Designing an antibody Fv against HypA

This site on HypA, a hydrogenase maturation factor from Mycobacteriaceae, poses a mixed chemical problem. It consists mostly of loops, where tryptophans and aliphatic side chains lie among charged residues and exposed backbone. A binder has to cover the greasy parts while giving partners to the polar groups it buries.

The target sequence: MHELSLCEAIAGVVKDHADGRHVDVVRVRVGALRQVVPESLSFCWTLVRDAEDMPDAELELECVGAEVRCRACGGQSEITSPWSIWCPECDSSDVEVLHGNEFLVTSLDVS

The starting Fv: VH: QVQLVESGGGVVQPGRSLRLSCASSGFTFSDYNMHWVRQPPGKGLEWVAFIHYDGILIYYSDSVKGRFTISRDNSKNTVYLQMNSLRAEDTALYYCARDEKEGGGGIVMAYWGQGTLVTVSS VL: EIVLTQSPSSLSASVQDRVTITCRASQVIKNRLAWFQQKPGKAPKLLIYAADNLQSGVPSRFRGSGSGTDFTLTISSLQPEDFATYYCQQYHEFPLTFGGGTKVDIK

Structure prediction before any mutation:
Amino acid sequence: MHELSLCEAIAGVVKDHADGRHVDVVRVRVGALRQVVPESLSFCWTLVRDAEDMPDAELELECVGAEVRCRACGGQSEITSPWSIWCPECDSSDVEVLHGNEFLVTSLDVS
Amino acid sequence: QVQLVESGGGVVQPGRSLRLSCASSGFTFSDYNMHWVRQPPGKGLEWVAFIHYDGILIYYSDSVKGRFTISRDNSKNTVYLQMNSLRAEDTALYYCARDEKEGGGGIVMAYWGQGTLVTVSS
Amino acid sequence: EIVLTQSPSSLSASVQDRVTITCRASQVIKNRLAWFQQKPGKAPKLLIYAADNLQSGVPSRFRGSGSGTDFTLTISSLQPEDFATYYCQQYHEFPLTFGGGTKVDIK
Repeated sequence: MHELSLCEAIAGVVKDHADGRHVDVVRVRVGALRQVVPESLSFCWTLVRDAEDMPDAELELECVGAEVRCRACGGQSEITSPWSIWCPECDSSDVEVLHGNEFLVTSLDVS
Repeated sequence: QVQLVESGGGVVQPGRSLRLSCASSGFTFSDYNMHWVRQPPGKGLEWVAFIHYDGILIYYSDSVKGRFTISRDNSKNTVYLQMNSLRAEDTALYYCARDEKEGGGGIVMAYWGQGTLVTVSS
Repeated sequence: EIVLTQSPSSLSASVQDRVTITCRASQVIKNRLAWFQQKPGKAPKLLIYAADNLQSGVPSRFRGSGSGTDFTLTISSLQPEDFATYYCQQYHEFPLTFGGGTKVDIK
């Protein structure tokens, strides 16, 4: 499952930065183009956090939109579907990704 | 003059892994999106994976999602397909394909290699 | 995912016949349809993109038409080298999908 592998990656980053402290909250920024189902990621996190000895760690997700620049017309625009990458201005699929590919741990709350 | 050469195919047992490579020449590789497409013997074409020229935007067919990973190395003009947890239904000739930058808008598969055969059999 | 249904699945025709192959999409895909030709033992060859644009180097006897959900490939005068399998493919949204193919055989 794609979300399970992502949660394993999150857990690795969290362990490196928690320095043995108790993890209360993990904040993750996820771009729309990552094709992540938030509910599935949250569920997979409950499995991974238990396996990684962080049973109280809550996952907070920040979902950010996708922005592209069209190489055909030069326009910049947001796209609302990660499954279709067509420029809304000129109907070209020759696009450059500016934003929406984010996947990173942004902060931790520890105690 | 566009040339795509797939390699890395072979016979493997179910559950094993295999890595395919597609070496390219005759164009500026870093400007083009790339695809993998497969064809089981005697059957139709199935699109497998897409990777954008910057290596960030990636899509998979549902049949391989979670098991296969497409990647690219622009310094080597090569696209890869890492195939894990192989199943009998993954048996196919695997093609790499390049988009059509000028006419196809970055997605249409205008140029194809000759394929590399993957056989998954006990 | 978008399902493409080709008709017929196979046909037999003589040299110089007019051949028509259809492709129907399960949802609207605008003109984002391509046609490919494949001969045994060879890689697919792009014939038509954007429903009706002829790829460079493809003979003018090949013609694509349609938009929305209904598309047609026509070969106006079948030549010996046209006996092959033909596939439609949508690129409107991921995952990209192919039709099931139409085999064109000599009668």

All structures and binding effects here come from computation, not experiment. Binder residues are marked HC (heavy chain) or LC (light chain), and unmarked residues belong to the target. Numbering runs sequentially along each chain.

Step 1. The change LC Y91K replaces a CDR-L3 tyrosine that rests against target W86. Following it, the complex is predicted to be far more stable than the starting one. The lysine still touches W86 and adds a hydrogen bond to it from its own backbone. The pose shifts, bringing HC N33 to S93, HC F50 to I85 and HC D54 to N101, so the gain may come from a better overall fit. This becomes the working design.

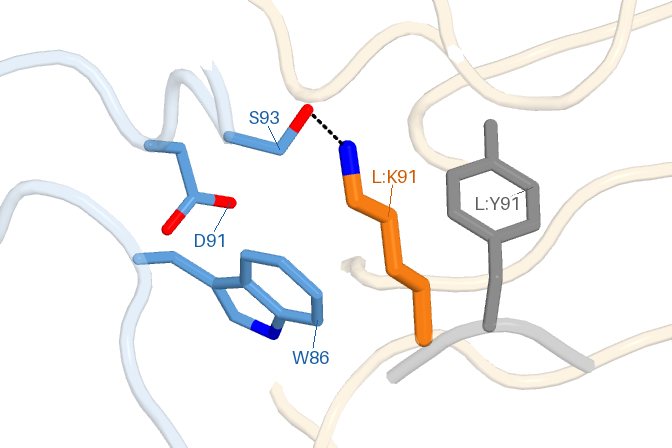
LC Y91K beside target W86, D91 and S93, with the old side chain gray, the new one orange and the target blue. Each close-up shows one of several predicted models, with close polar atoms joined by dashes; the discussion ignores those that don't recur across predictions.

Step 2. HC L57I+G104S+V108I alters a CDR-H2 leucine lying against L33 and I85, a CDR-H3 glycine grazing C90, and a CDR-H3 valine with no steady contact. This binder is predicted to outperform the working design. HC I57 meets L33 and N101, the other two new residues touch the target only lightly, and HC F50 gains W86. Better packing is plausible, though no single change can be credited. All three are carried forward.

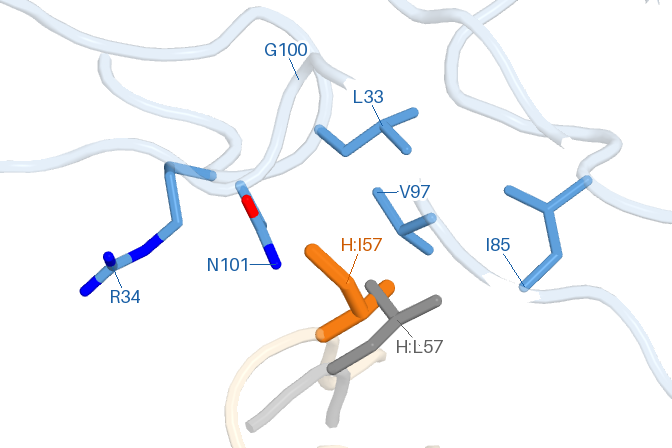
HC L57I among target L33, I85, V97 and N101.

Step 3. In HC N33Y+I56P+I107F, the old CDR-H1 asparagine bonds to the S93 backbone, the CDR-H2 isoleucine contacts R34 and N101, and the CDR-H3 isoleucine brushes S93. The predicted effect on binding, judged against the working design, is a large reduction. HC Y33 keeps the bond and HC F107 covers I85, W86 and S93, but HC P56 lacks R34 and HC F50 loses W86. The new rings may crowd the interface, or proline may distort its loop.

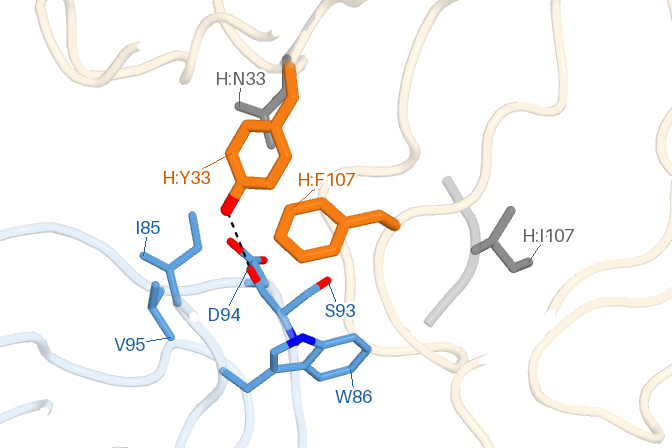
HC I107F and HC N33Y near target I85, W86 and S93, with the old binder laid onto the new pose.

Step 4. HC Y59N+G103R+S104R replaces two CDR-H3 residues that skim S92 and C90, and a CDR-H2 tyrosine that spans Q35, P82, W83 and I85. Relative to the working design, it seems to disfavor complex formation in the model. The arginines engage S92 and C90, but HC N59 hardly reaches P82. Losing the broad ring and its hydrogen bond to the P82 backbone is a likely cost.

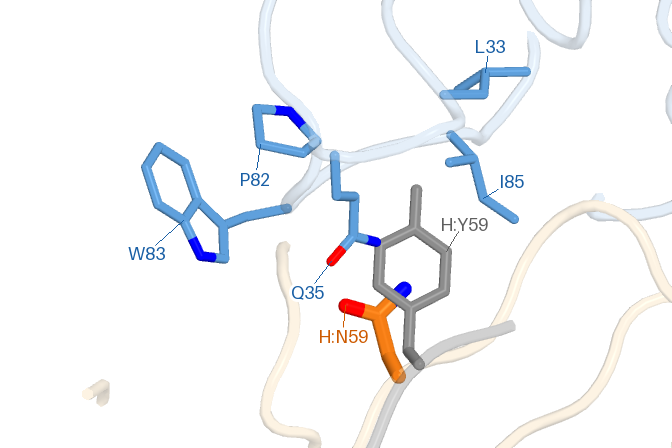
HC Y59N beside target Q35, P82, W83 and I85.

Step 5. HC D99L + LC K91H exchanges a CDR-H3 aspartate grazing S93 and the lysine on W86, which by now also bonds to the D91 backbone. Predicted affinity is sharply down. The leucine finds no steady partner, and the histidine keeps only the backbone bond to W86. Either lost charge could matter.

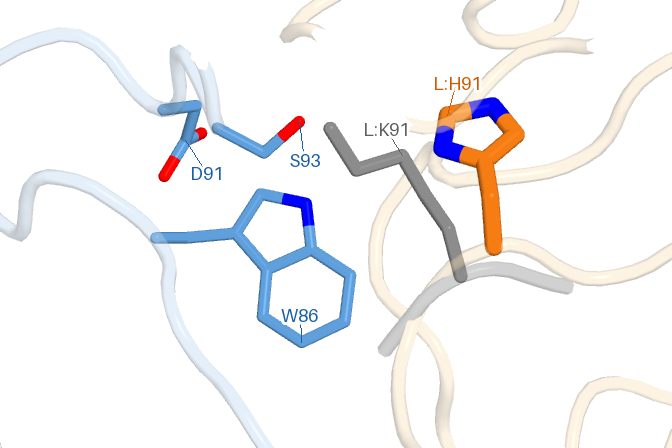
LC K91H near target W86, D91 and S93.

Step 6. HC S104G returns a serine that lightly touches C90 to glycine. Following this change, the modelled complex is about equally stable. Glycine makes no steady contact, suggesting that the serine contributes little to step 2. The working design keeps serine.

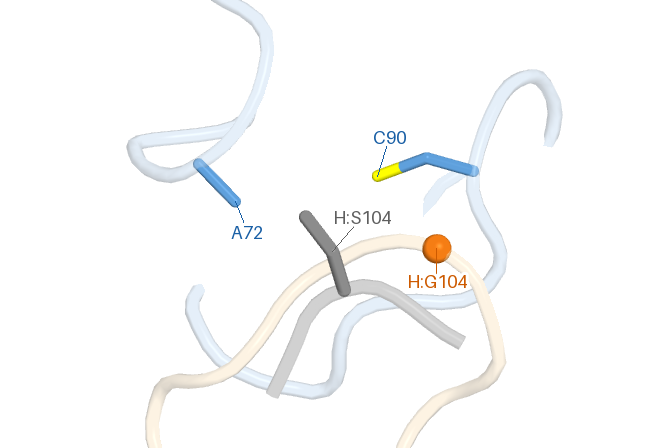
HC S104G beside target A72 and C90.

Step 7. HC D54K+E100I removes two acids, one in CDR-H2 hydrogen bonding to N101 and one in CDR-H3 brushing S93. This binder is predicted to underperform the working design by far. It cannot be placed confidently on the target, so no new contacts explain the loss.

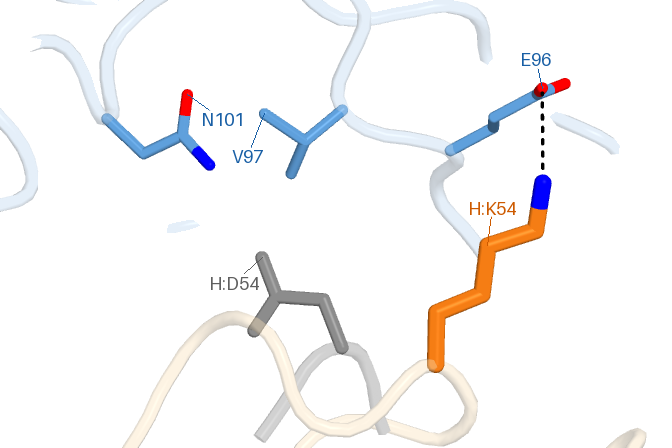
HC D54K near target E96, V97 and N101.

Step 8. HC Y53H+I56E+S104W changes a CDR-H2 tyrosine bonded to R71 and the V95 backbone, the isoleucine on R34 and N101, and the serine near C90. The computed effect on binding is a large reduction. HC H53 keeps only the V95 bond, HC E56 forms a salt bridge with R34, and HC W104 leans on C90, while HC Y59 loses W83. The new ion pair apparently cannot offset the costs of the combination.

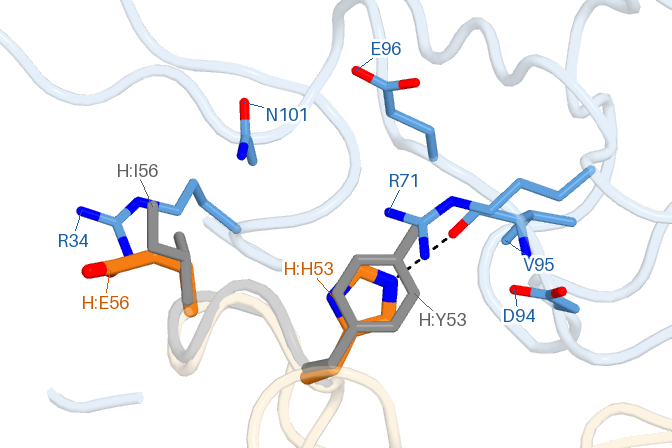
HC Y53H+I56E with target R34, R71, V95 and N101.

Step 9. HC N33L + LC K91W puts hydrophobic groups in place of residues that bond to the backbone at S93 and D91, respectively. Relative to the working design, it seems to strongly disfavor the modelled complex. Leucine lies against S93 and tryptophan against W86, but both of those bonds vanish. Target backbone left without partners may be the penalty.

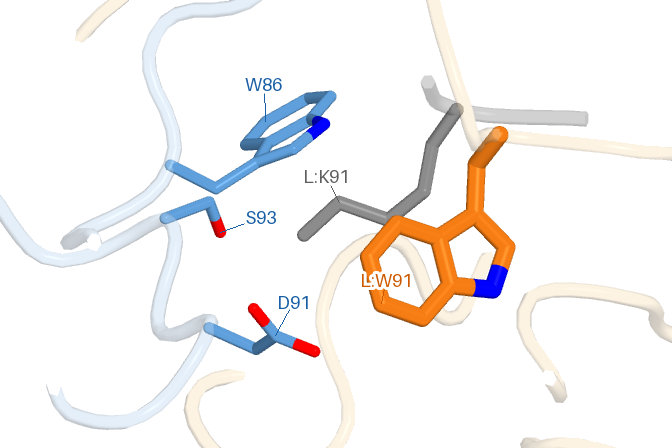
LC K91W beside target W86, D91 and S93.

Step 10. HC F50M replaces the CDR-H2 ring that sits against I85 and W86. Predicted affinity is steeply down, and no reliable pose emerges. Methionine is also hydrophobic, so the position probably needs the flat, rigid shape of phenylalanine.

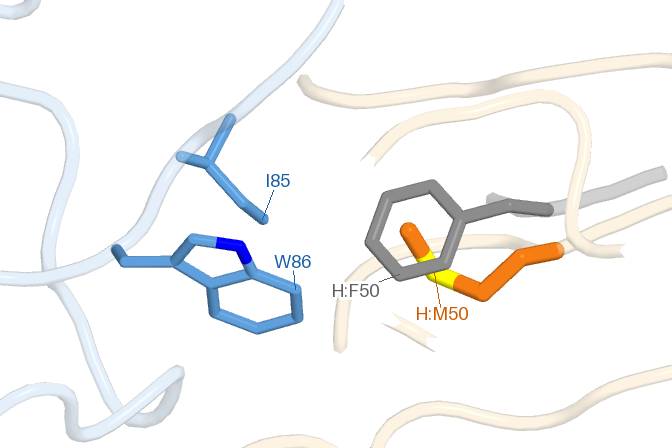
HC F50M next to target I85 and W86.

Step 11. HC I57Y + LC F94Y alters the isoleucine on L33 and N101, and a CDR-L3 phenylalanine that touches W86 and pairs backbones with W83. Following these changes, the complex is expected to be far less stable. Its geometry is uncertain. Either tyrosine might be too large or too polar for its place.

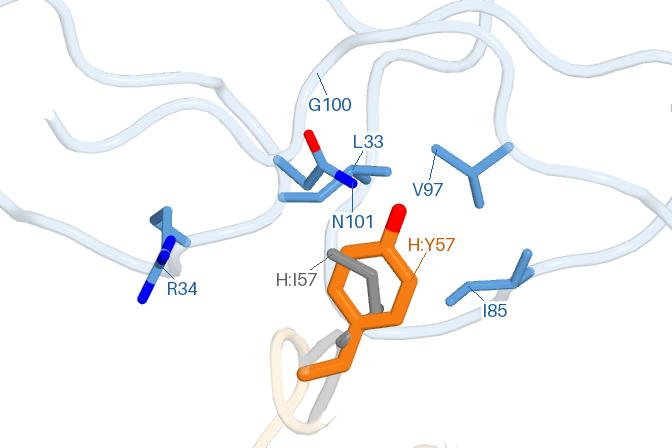
HC I57Y among target L33, I85, V97 and N101.

Step 12. HC D99K reverses the charge of the aspartate that just reaches S93. This binder is predicted to greatly underperform the working design. The lysine has no steady target contact, and HC F50 loses W86, as in step 5. The aspartate may therefore act indirectly, perhaps by organizing the binder's loops.

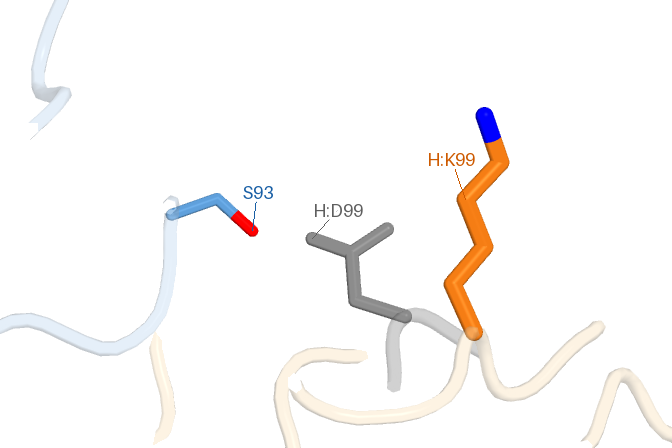
HC D99K near target S93.

Step 13. LC R32E+H92Q replaces a CDR-L1 arginine salt-bridged to D91 and a CDR-L3 histidine whose backbone bonds to S84. The predicted effect on binding is a large reduction, with no trustworthy pose. Repulsion between the glutamate and D91 is a reasonable guess, although the changes are not tested separately.

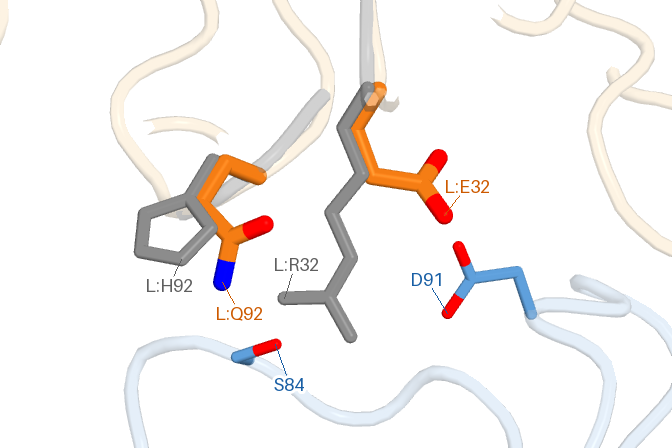
LC R32E+H92Q near target S84 and D91, with the variant laid onto the earlier design's pose.

Step 14. HC Y53N+G103T changes the tyrosine on R71 and V95 and the glycine skimming S92. Relative to the working design, it seems to favor complex formation in the model. HC N53 only grazes R71 and D94, but the HC T103 backbone bonds to S92 and HC I57 picks up I85. A like-charge pairing of HC K101 with R71 disappears, while another appears between HC E102 and D94. The loops may settle better overall, and both changes are carried forward.

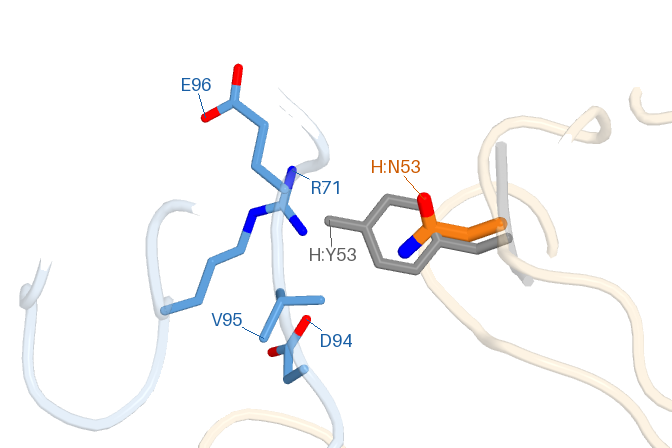
HC Y53N beside target R71, D94 and V95.

Step 15. HC S104I enlarges the serine, which now rests on C90. Predicted affinity is far down. The isoleucine only brushes C90 and D91, and HC N33, HC F50 and HC I57 lose S93, W86 and I85, respectively. Bulk here probably displaces the loop, which also fits the arginine and tryptophan combinations.

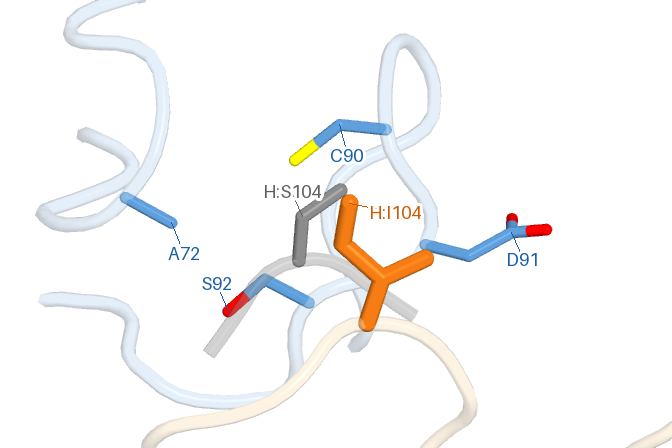
HC S104I near target C90, D91 and S92.

Step 16. LC K91Y restores tyrosine in place of the lysine that holds W86 and the D91 backbone. Following this change, the complex is predicted to be far less stable, and it has no dependable pose. In agreement with step 1, a slender, positively charged donor seems to suit this spot better than a ring.

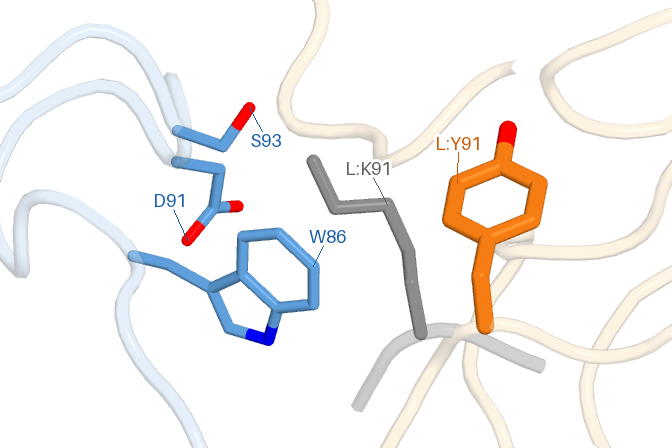
LC K91Y beside target W86, D91 and S93.

The best design is that of step 14, carrying HC Y53N+L57I+G103T+G104S+V108I and LC Y91K. It is predicted to bind far better than the start, with moderate confidence in its interface.

Its sequence: VH: QVQLVESGGGVVQPGRSLRLSCASSGFTFSDYNMHWVRQPPGKGLEWVAFIHNDGIIIYYSDSVKGRFTISRDNSKNTVYLQMNSLRAEDTALYYCARDEKETSGGIIMAYWGQGTLVTVSS VL: EIVLTQSPSSLSASVQDRVTITCRASQVIKNRLAWFQQKPGKAPKLLIYAADNLQSGVPSRFRGSGSGTDFTLTISSLQPEDFATYYCQQKHEFPLTFGGGTKVDIK

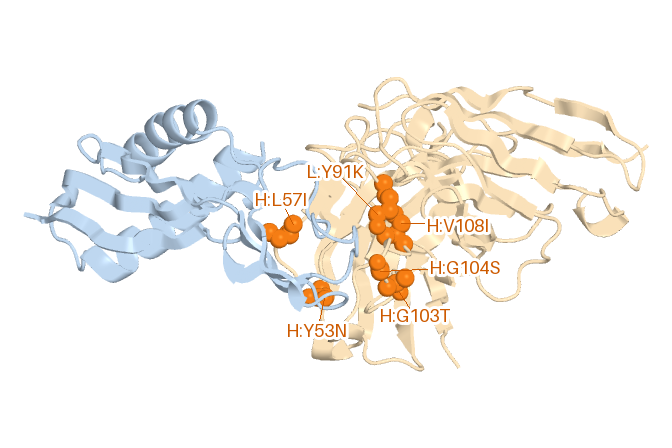
The whole final complex, with the target pale blue, the binder pale orange and side chains that differ from the start as orange spheres.

For this target, the predictions favor hydrophobic cover of W83, I85 and W86, surrounded by hydrogen bonds to exposed backbone. Single changes give the clearest support for lysine at LC 91, phenylalanine at HC 50, aspartate at HC 99 and a small residue at HC 104. Combined changes suggest, less firmly, keeping the rings of HC Y59 and LC F94, the aliphatic HC I56 and HC I57, the hydrogen bonding HC N33 and HC D54, and the positive LC R32 opposite target D91. HC N53 and HC T103 are favored as a pair. The predictions argue against rings at LC 91, bulk at HC 104, a flexible chain at HC 50 and charge reversal at HC 99, and probably against reversals at HC 54 and LC 32 too.